Side-chain swaps in a minibinder against a Mesorhizobium ASCH domain-containing protein

Target sequence: MKGSPRNMTTPSSADSPPAISIQQPWAELILQGKKSIEVRSWNPTYRGPVWLHTGLKVNEELDEQFGLSGLYRGGFVGRFELANIIRFDVDRWSMWRSRHLVEGPMIGELYGWMIREPIRMRPIPSKGKLGLFHPEPEVQHLLDSSVD

Starting binder, 94 residues: GLSFYEFLRKYRDDLLEIYRLMKAGDEDGLIAAVKRLYEKHPEDVVNYLRFIAKDSDVFDADDEEYVINQFAEFFKFEFGNLTEEEFKAILDPR

This is the structural model for those sequences.
Amino acid sequence: MKGSPRNMTTPSSADSPPAISIQQPWAELILQGKKSIEVRSWNPTYRGPVWLHTGLKVNEELDEQFGLSGLYRGGFVGRFELANIIRFDVDRWSMWRSRHLVEGPMIGELYGWMIREPIRMRPIPSKGKLGLFHPEPEVQHLLDSSVD
Amino acid sequence: GLSFYEFLRKYRDDLLEIYRLMKAGDEDGLIAAVKRLYEKHPEDVVNYLRFIAKDSDVFDADDEEYVINQFAEFFKFEFGNLTEEEFKAILDPR
Repeated sequence: MKGSPRNMTTPSSADSPPAISIQQPWAELILQGKKSIEVRSWNPTYRGPVWLHTGLKVNEELDEQFGLSGLYRGGFVGRFELANIIRFDVDRWSMWRSRHLVEGPMIGELYGWMIREPIRMRPIPSKGKLGLFHPEPEVQHLLDSSVD
Repeated sequence: GLSFYEFLRKYRDDLLEIYRLMKAGDEDGLIAAVKRLYEKHPEDVVNYLRFIAKDSDVFDADDEEYVINQFAEFFKFEFGNLTEEEFKAILDPR
């Protein structure tokens, strides 16, 4: 049977999960299970497992707001399941605030990426890319061996 | 600036050309078509990628080669497995 076109959303390997870069402290809050909705401006076609990468940017105010310190930055820190995506409206934004953890009013057209089964991993240093992306082959090899 | 989906609608003819080059396996043509779109409308292309990047520190708006390559990589990831009919539906969602 020819592979499903749906599996070809990953350009080099149908079975390799993509990654997304999410800044700290949000990445840590996802791994802790406190943030189960990631807020983004578009609704990708991909659903399934996603490697969680975090960048170098530091937001001391947000770290302090959530009582966090010593967070790893600049690499892969885990994996989660992108289960579904909802479109926010004002009511959903308010109703789901305890899941997305973003203060303030809803601004613009926003989508909630619903996250399940976060798994923490030993950090693997790497540069990120924008959007959903495939890790470089050498990094992908390390990622595959990091989950037992 | 244009929202993520307003960009898709405004540039649907350019994006269809890019899509067809991608499906034909014409990588040089794909990069050239993305470059033409960027050169005609650099601010719109950069803003589109900023919506995708959110507040990420992985995006360098001042590097033309980087912008073009990131657009092409995102485009291939997001739309590479769609049929042309499915892609056209993305360009004008209901």

The site on the target consists mostly of loops, with strand residues such as Glu38 and Arg40. It offers nonpolar surface at Trp42, Leu130 and Leu132, and charges at Glu38, Arg40 and Lys129. All structures and binding changes here are computed, and no experiment has confirmed them. Each variant is made from the best design so far, the incumbent, and compared with it. Swapped residues are always the binder's.

What does Gln70Phe do in helix 4, where the glutamine lies against the target's Leu130? Predicted affinity falls sharply. The binder cannot be placed with confidence, so its new contacts are unknown. A rigid ring may fit poorly where a flexible amide sat.

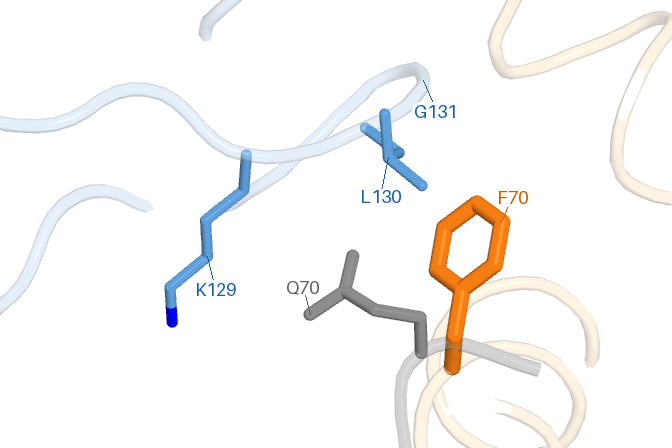
Gln70Phe near target Lys129, Leu130 and Gly131, with the old side chain gray, the new one orange and target residues blue. Only one of the repeated predictions is pictured each time, with dashes for its possible hydrogen bonds; a bond that most other predictions lack is treated as absent in the text.

How does Phe4Leu fare together with Ala53Leu? Phe4, in helix 1, rests on the target's Trp42, while Ala53, in helix 3, grazes its Leu130. The pair brings a large fall in predicted affinity and leaves no reliable binding pose. Either the lost ring or crowding at position 53 could be responsible.

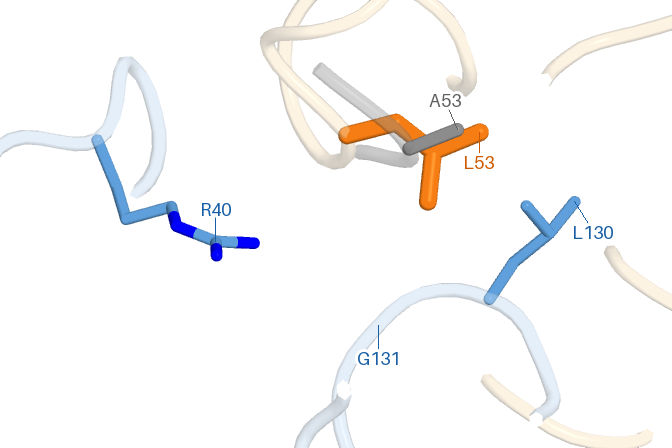
Ala53Leu near target Arg40, Leu130 and Gly131.

What follows from Tyr5His with Val58Ile? Tyr5, in helix 1, contacts the target's Trp42 and Tyr111 and hydrogen-bonds to its Asn43 backbone; loop residue Val58 meets its Gly128 and Lys129. Predicted affinity falls steeply. Ile58 keeps valine's partners, whereas His5 touches and hydrogen-bonds to Tyr111 but loses Trp42 and Asn43. The shorter histidine is the likelier cause, though neither swap is tested alone.

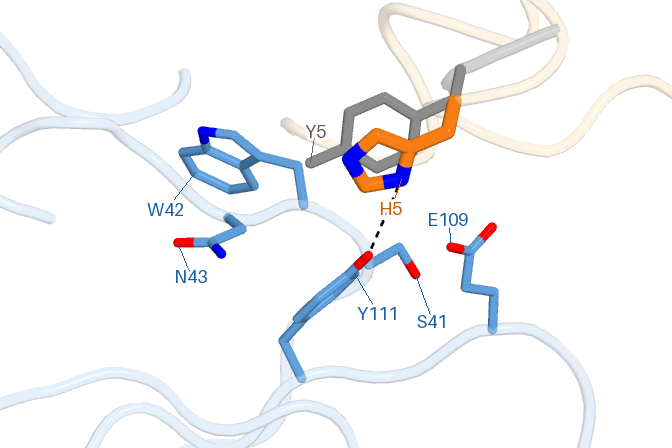
Tyr5His near target Trp42, Asn43 and Tyr111.

What happens with Phe74Pro, at a helix 4 position touching the target's Trp42? Predicted affinity falls a long way, and the pose becomes uncertain. Proline removes the aromatic ring and lacks the backbone NH that a helix needs, so both packing and fold may suffer.

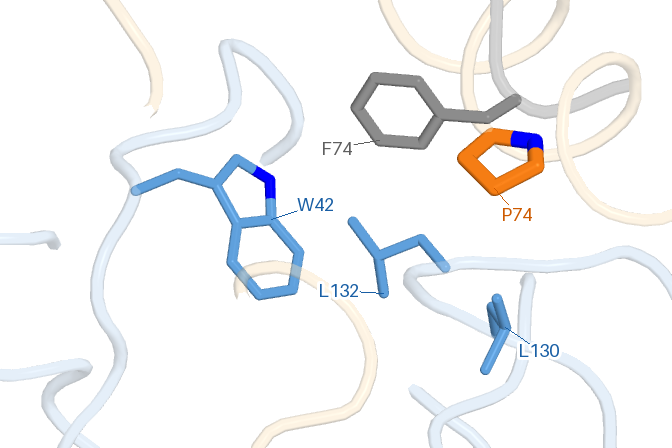
Phe74Pro near target Trp42, Leu130 and Leu132.

What about Phe51Gln in helix 3, where the phenylalanine's backbone hydrogen-bonds to the target's Ser41? Predicted affinity rises greatly, and this variant becomes the incumbent. Gln51 only brushes Ser41, while the binder's Glu78 gains a hydrogen bond to target Trp42. These contacts hardly explain so large a gain; perhaps a polar side chain suits a spot where the ring had no target surface to cover.

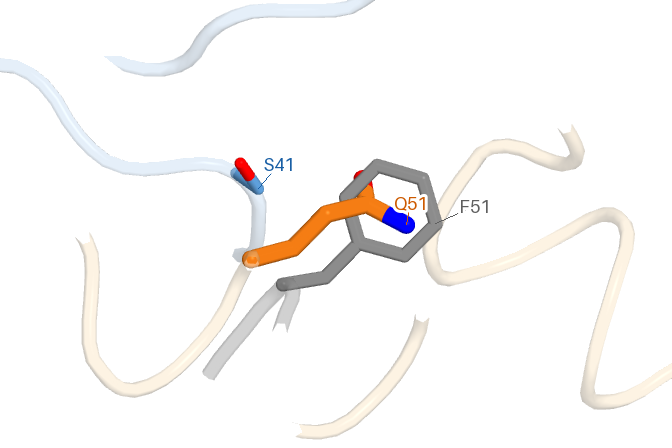
Phe51Gln beside target Ser41.

How do Phe4Ile and Tyr5Phe perform together? Phe4 now touches the target's Ser41 and Trp42, and Tyr5 still reaches its Trp42, Asn43 and Tyr111. The result is a steep fall in predicted affinity. Ile4 keeps the same neighbours, but Phe5 has no lasting hold on the target, and the binder's Glu78 loses its bond to Trp42. The tyrosine hydroxyl may anchor position 5, although the lost ring at position 4 could also matter.

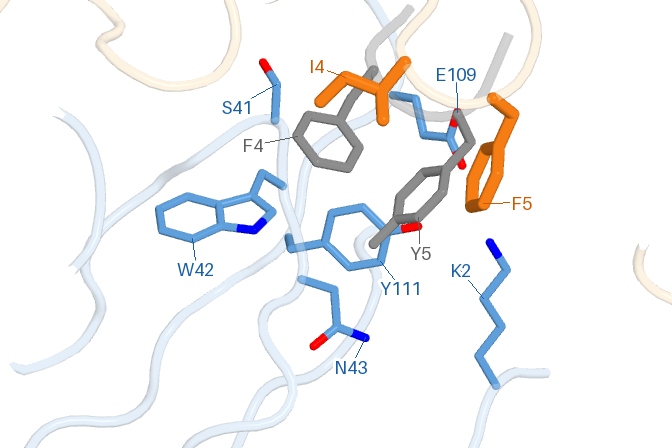
Tyr5Phe and Phe4Ile near target Ser41, Trp42, Asn43 and Tyr111.

What comes of Phe4Tyr with Tyr66Asp? Phe4 lies on the target's Ser41 and Trp42, while Tyr66, in helix 4, makes no persistent target contact. Predicted affinity rises, and both swaps join Gln51 in the new incumbent. Tyr4 keeps the same partners, and Asp66 stays clear of the target. Among other shifts, the binder's Gln70 gains a hydrogen bond to the Leu130 backbone, and its Glu78 trades the Trp42 bond for one to the target's Thr45 backbone. The binder may settle better, but neither swap can take sole credit.

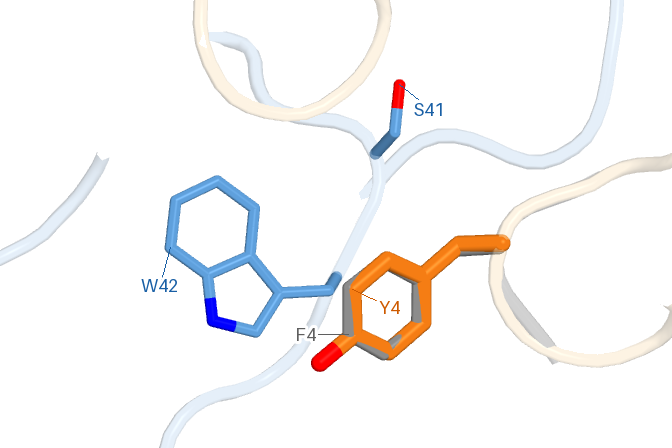
Phe4Tyr beside target Ser41 and Trp42.

What does Tyr4Asn do at that same contact with Ser41 and Trp42? Predicted affinity falls. Asn4 hydrogen-bonds to the side chain and backbone of target Ser41, but binder positions 4 and 5 both lose touch with Trp42. Polar bonds, which compete with water, probably cannot repay the lost aromatic packing.

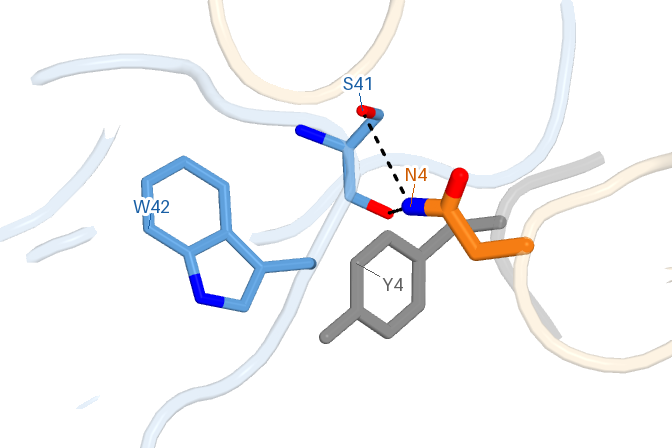
Tyr4Asn beside target Ser41 and Trp42.

How does the loop respond to Ser56Thr and Phe59Ile, whose original residues touch the target's Gln23 and Leu130, respectively? Predicted affinity is essentially unchanged, so the incumbent stays. Thr56 adds target Ser21 as a neighbour, Ile59 still meets Leu130, and the binder's Phe74 replaces its Val58 against that leucine. Similar nonpolar cover may explain the tie.

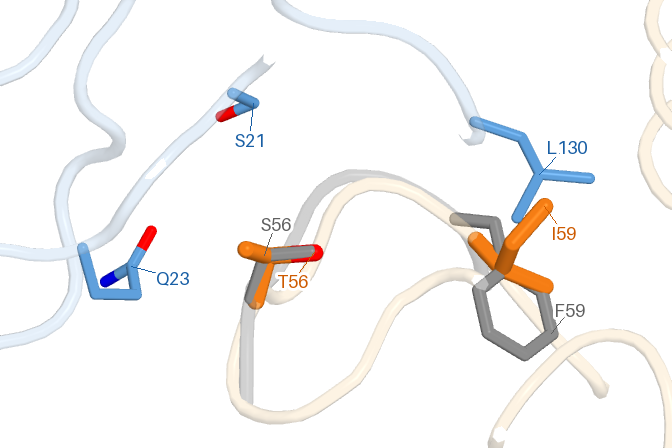
Ser56Thr and Phe59Ile near target Ser21, Gln23 and Leu130.

What is the effect of Ile52Thr with Gln70Glu? Ile52, in helix 3, spans the target's Trp42 and Leu130, and its backbone hydrogen-bonds to target Arg40; Gln70 touches Leu130 and bonds to its backbone. Predicted affinity falls heavily. Thr52 keeps Trp42 and gains a backbone bond to target Gly131, but loses Leu130 and Arg40. Glu70 still touches Leu130 without the hydrogen bond, plausibly because a carboxylate cannot donate one. Either swap could drive the fall.

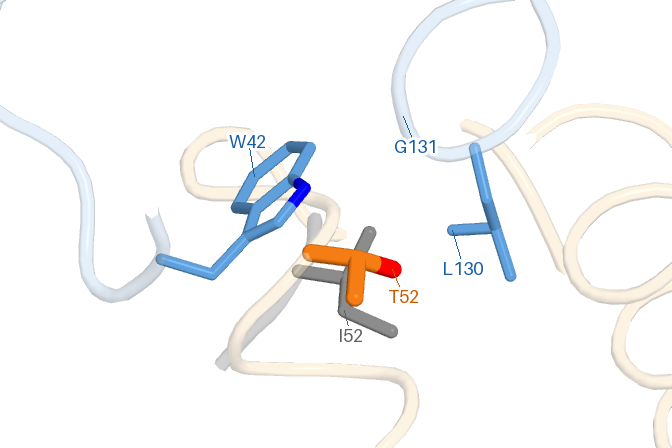
Ile52Thr near target Trp42, Leu130 and Gly131.

What does Tyr5Ile alone do to the link with the target's Trp42, Asn43 and Tyr111? There is a fall in predicted affinity. Ile5 gives up those partners and merely skims target Glu109. Taken with the histidine and phenylalanine variants, this suggests that the position needs tyrosine's combination of ring, reach and hydroxyl.

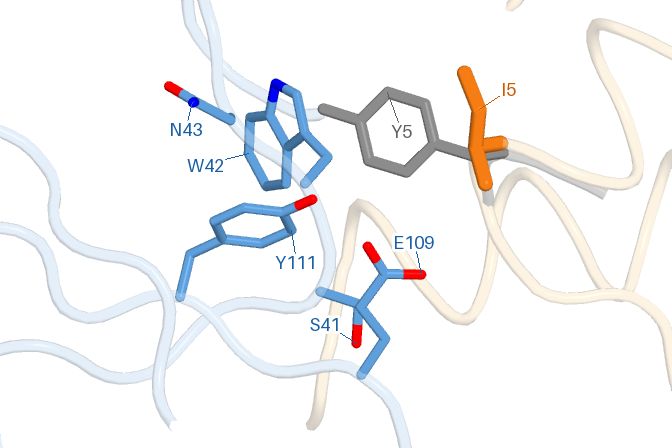
Tyr5Ile near target Trp42, Asn43, Glu109 and Tyr111.

How does Glu65Leu fare, at a helix 4 position with no regular target partner? Predicted affinity holds level, and the swap is not kept. Leu65 also stays off the target, so its nonpolar surface presumably adds nothing to the interface.

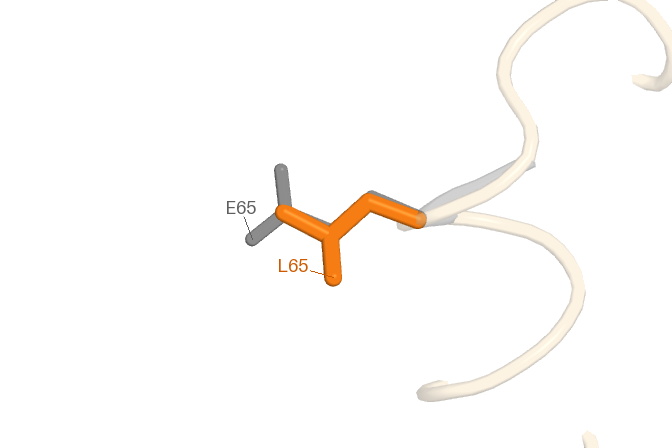
Glu65Leu, with no target residue near enough to draw.

What happens with Leu49Arg in helix 3, where the leucine rests against the target's Leu130? Predicted affinity falls. Arg49 still reaches Leu130, but the binder's Val58 and Phe59 no longer do, and its Glu78 loses the Thr45 bond. A long, charged side chain probably disturbs this nonpolar cluster.

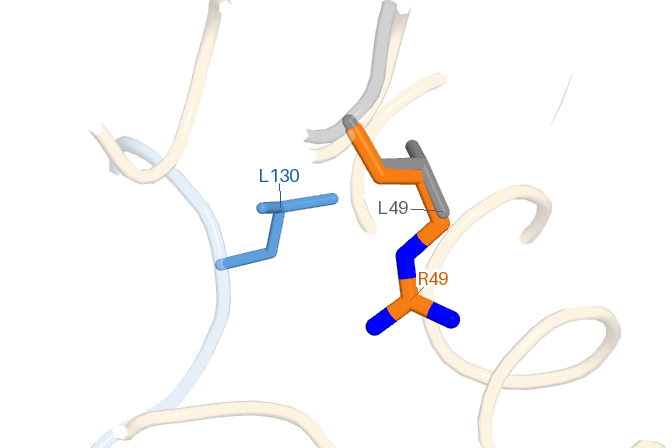
Leu49Arg beside target Leu130.

And Asp44Glu with Phe59Ile? Asp44, in helix 3, has no stable target contact, while Phe59 lies on the target's Leu130. Predicted affinity barely moves, and the incumbent stands. Glu44 remains uninvolved, Ile59 keeps Leu130, and the binder's Phe74 again takes over from Val58 there. Position 59 seems not to require a ring.

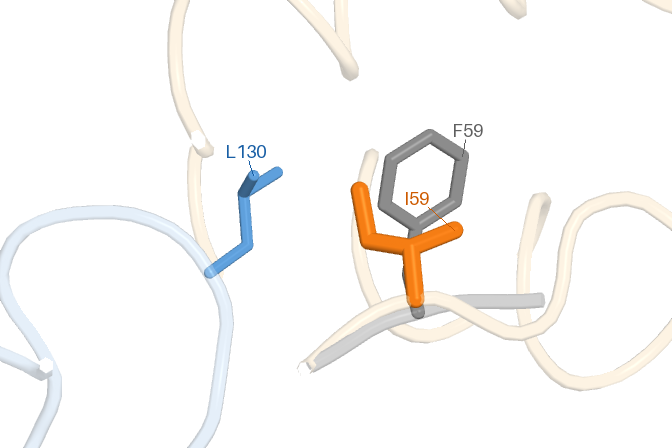
Phe59Ile beside target Leu130.

What results from Ile52Asp with Phe77Leu? Ile52 bridges the target's Trp42 and Leu130, and Phe77, in helix 4, nestles among its Pro18, Tyr46, Leu132 and His134. Predicted affinity falls drastically, with no dependable pose remaining. Burying a charge at position 52 is probably costly, and leucine may underfill the space at 77, but their effects cannot be separated.

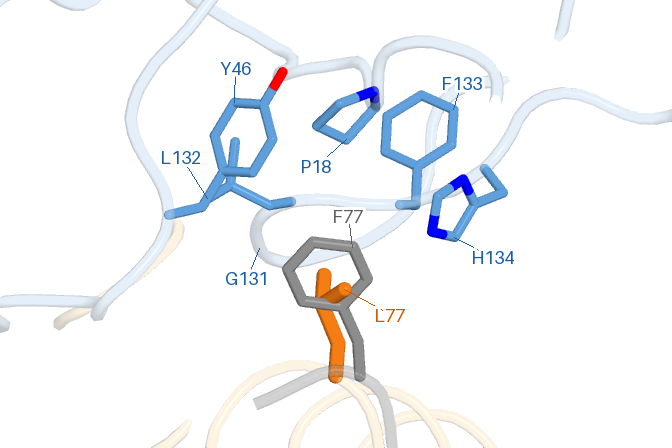
Phe77Leu near target Pro18, Tyr46, Leu132 and His134.

What do Asp28Glu and Ser56Thr do together? Asp28, in helix 2, lacks a consistent target contact, and Ser56 touches the target's Gln23. Predicted affinity stays about the same, and neither swap is adopted. Glu28 finds no partner, while Thr56 shifts to target Ser21. The binder's Asp55 exchanges a hydrogen bond to target Lys57 for one to Trp26, possibly an even trade.

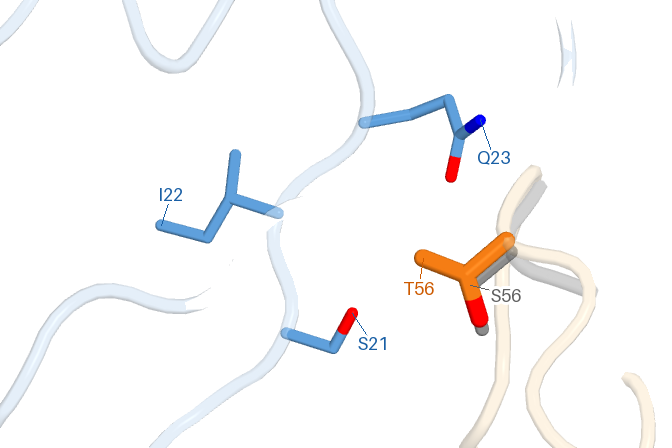
Ser56Thr near target Ser21, Ile22 and Gln23.

What does Ser56Thr do by itself, at the contact with the target's Gln23? It leaves predicted affinity much as it was. Thr56 meets target Ser21 and Ile22, and the binder's Asp55 makes the same exchange. This loop position appears to accept either small hydroxyl side chain.

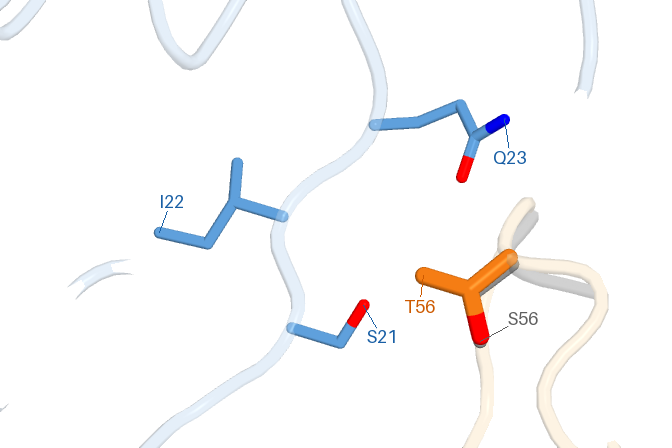
Ser56Thr alone, near target Ser21, Ile22 and Gln23.

The best design overall carries Phe4Tyr, Phe51Gln and Tyr66Asp. Its predicted affinity is far above the starting binder's, and its interface is modelled with confidence.

Final binder: GLSYYEFLRKYRDDLLEIYRLMKAGDEDGLIAAVKRLYEKHPEDVVNYLRQIAKDSDVFDADDEEDVINQFAEFFKFEFGNLTEEEFKAILDPR

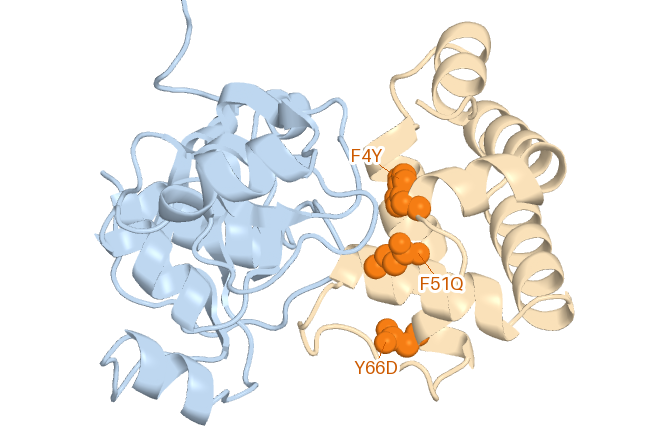
The final complex, with the target pale blue, the binder pale orange and side chains that differ from the start as orange spheres.

The predictions favor a binder that covers the target's Trp42 and Leu130. Around Trp42, that means an aromatic ring at binder position 4, tyrosine at 5 and phenylalanine at 74, with nonpolar Ile52 bridging to Leu130. Around Leu130, they favor leucine at 49, phenylalanine or isoleucine at 59, and glutamine at 70, whose amide can bond to the target backbone. Glutamine is preferred to phenylalanine at 51.

The final model also seats the binder's Phe77 beside target Leu132 and His134, and forms salt bridges from binder Lys54 to target Glu38 and binder Glu73 to target Lys129, though no variant isolates their worth. The swaps tried at 28, 44, 56 and 65 make little predicted difference. The predictions argue against proline at 74, phenylalanine at 70, arginine at 49 and trading aromatic contact with Trp42 for polar bonds. On the evidence of paired swaps only, they also discourage polar or charged residues at 52.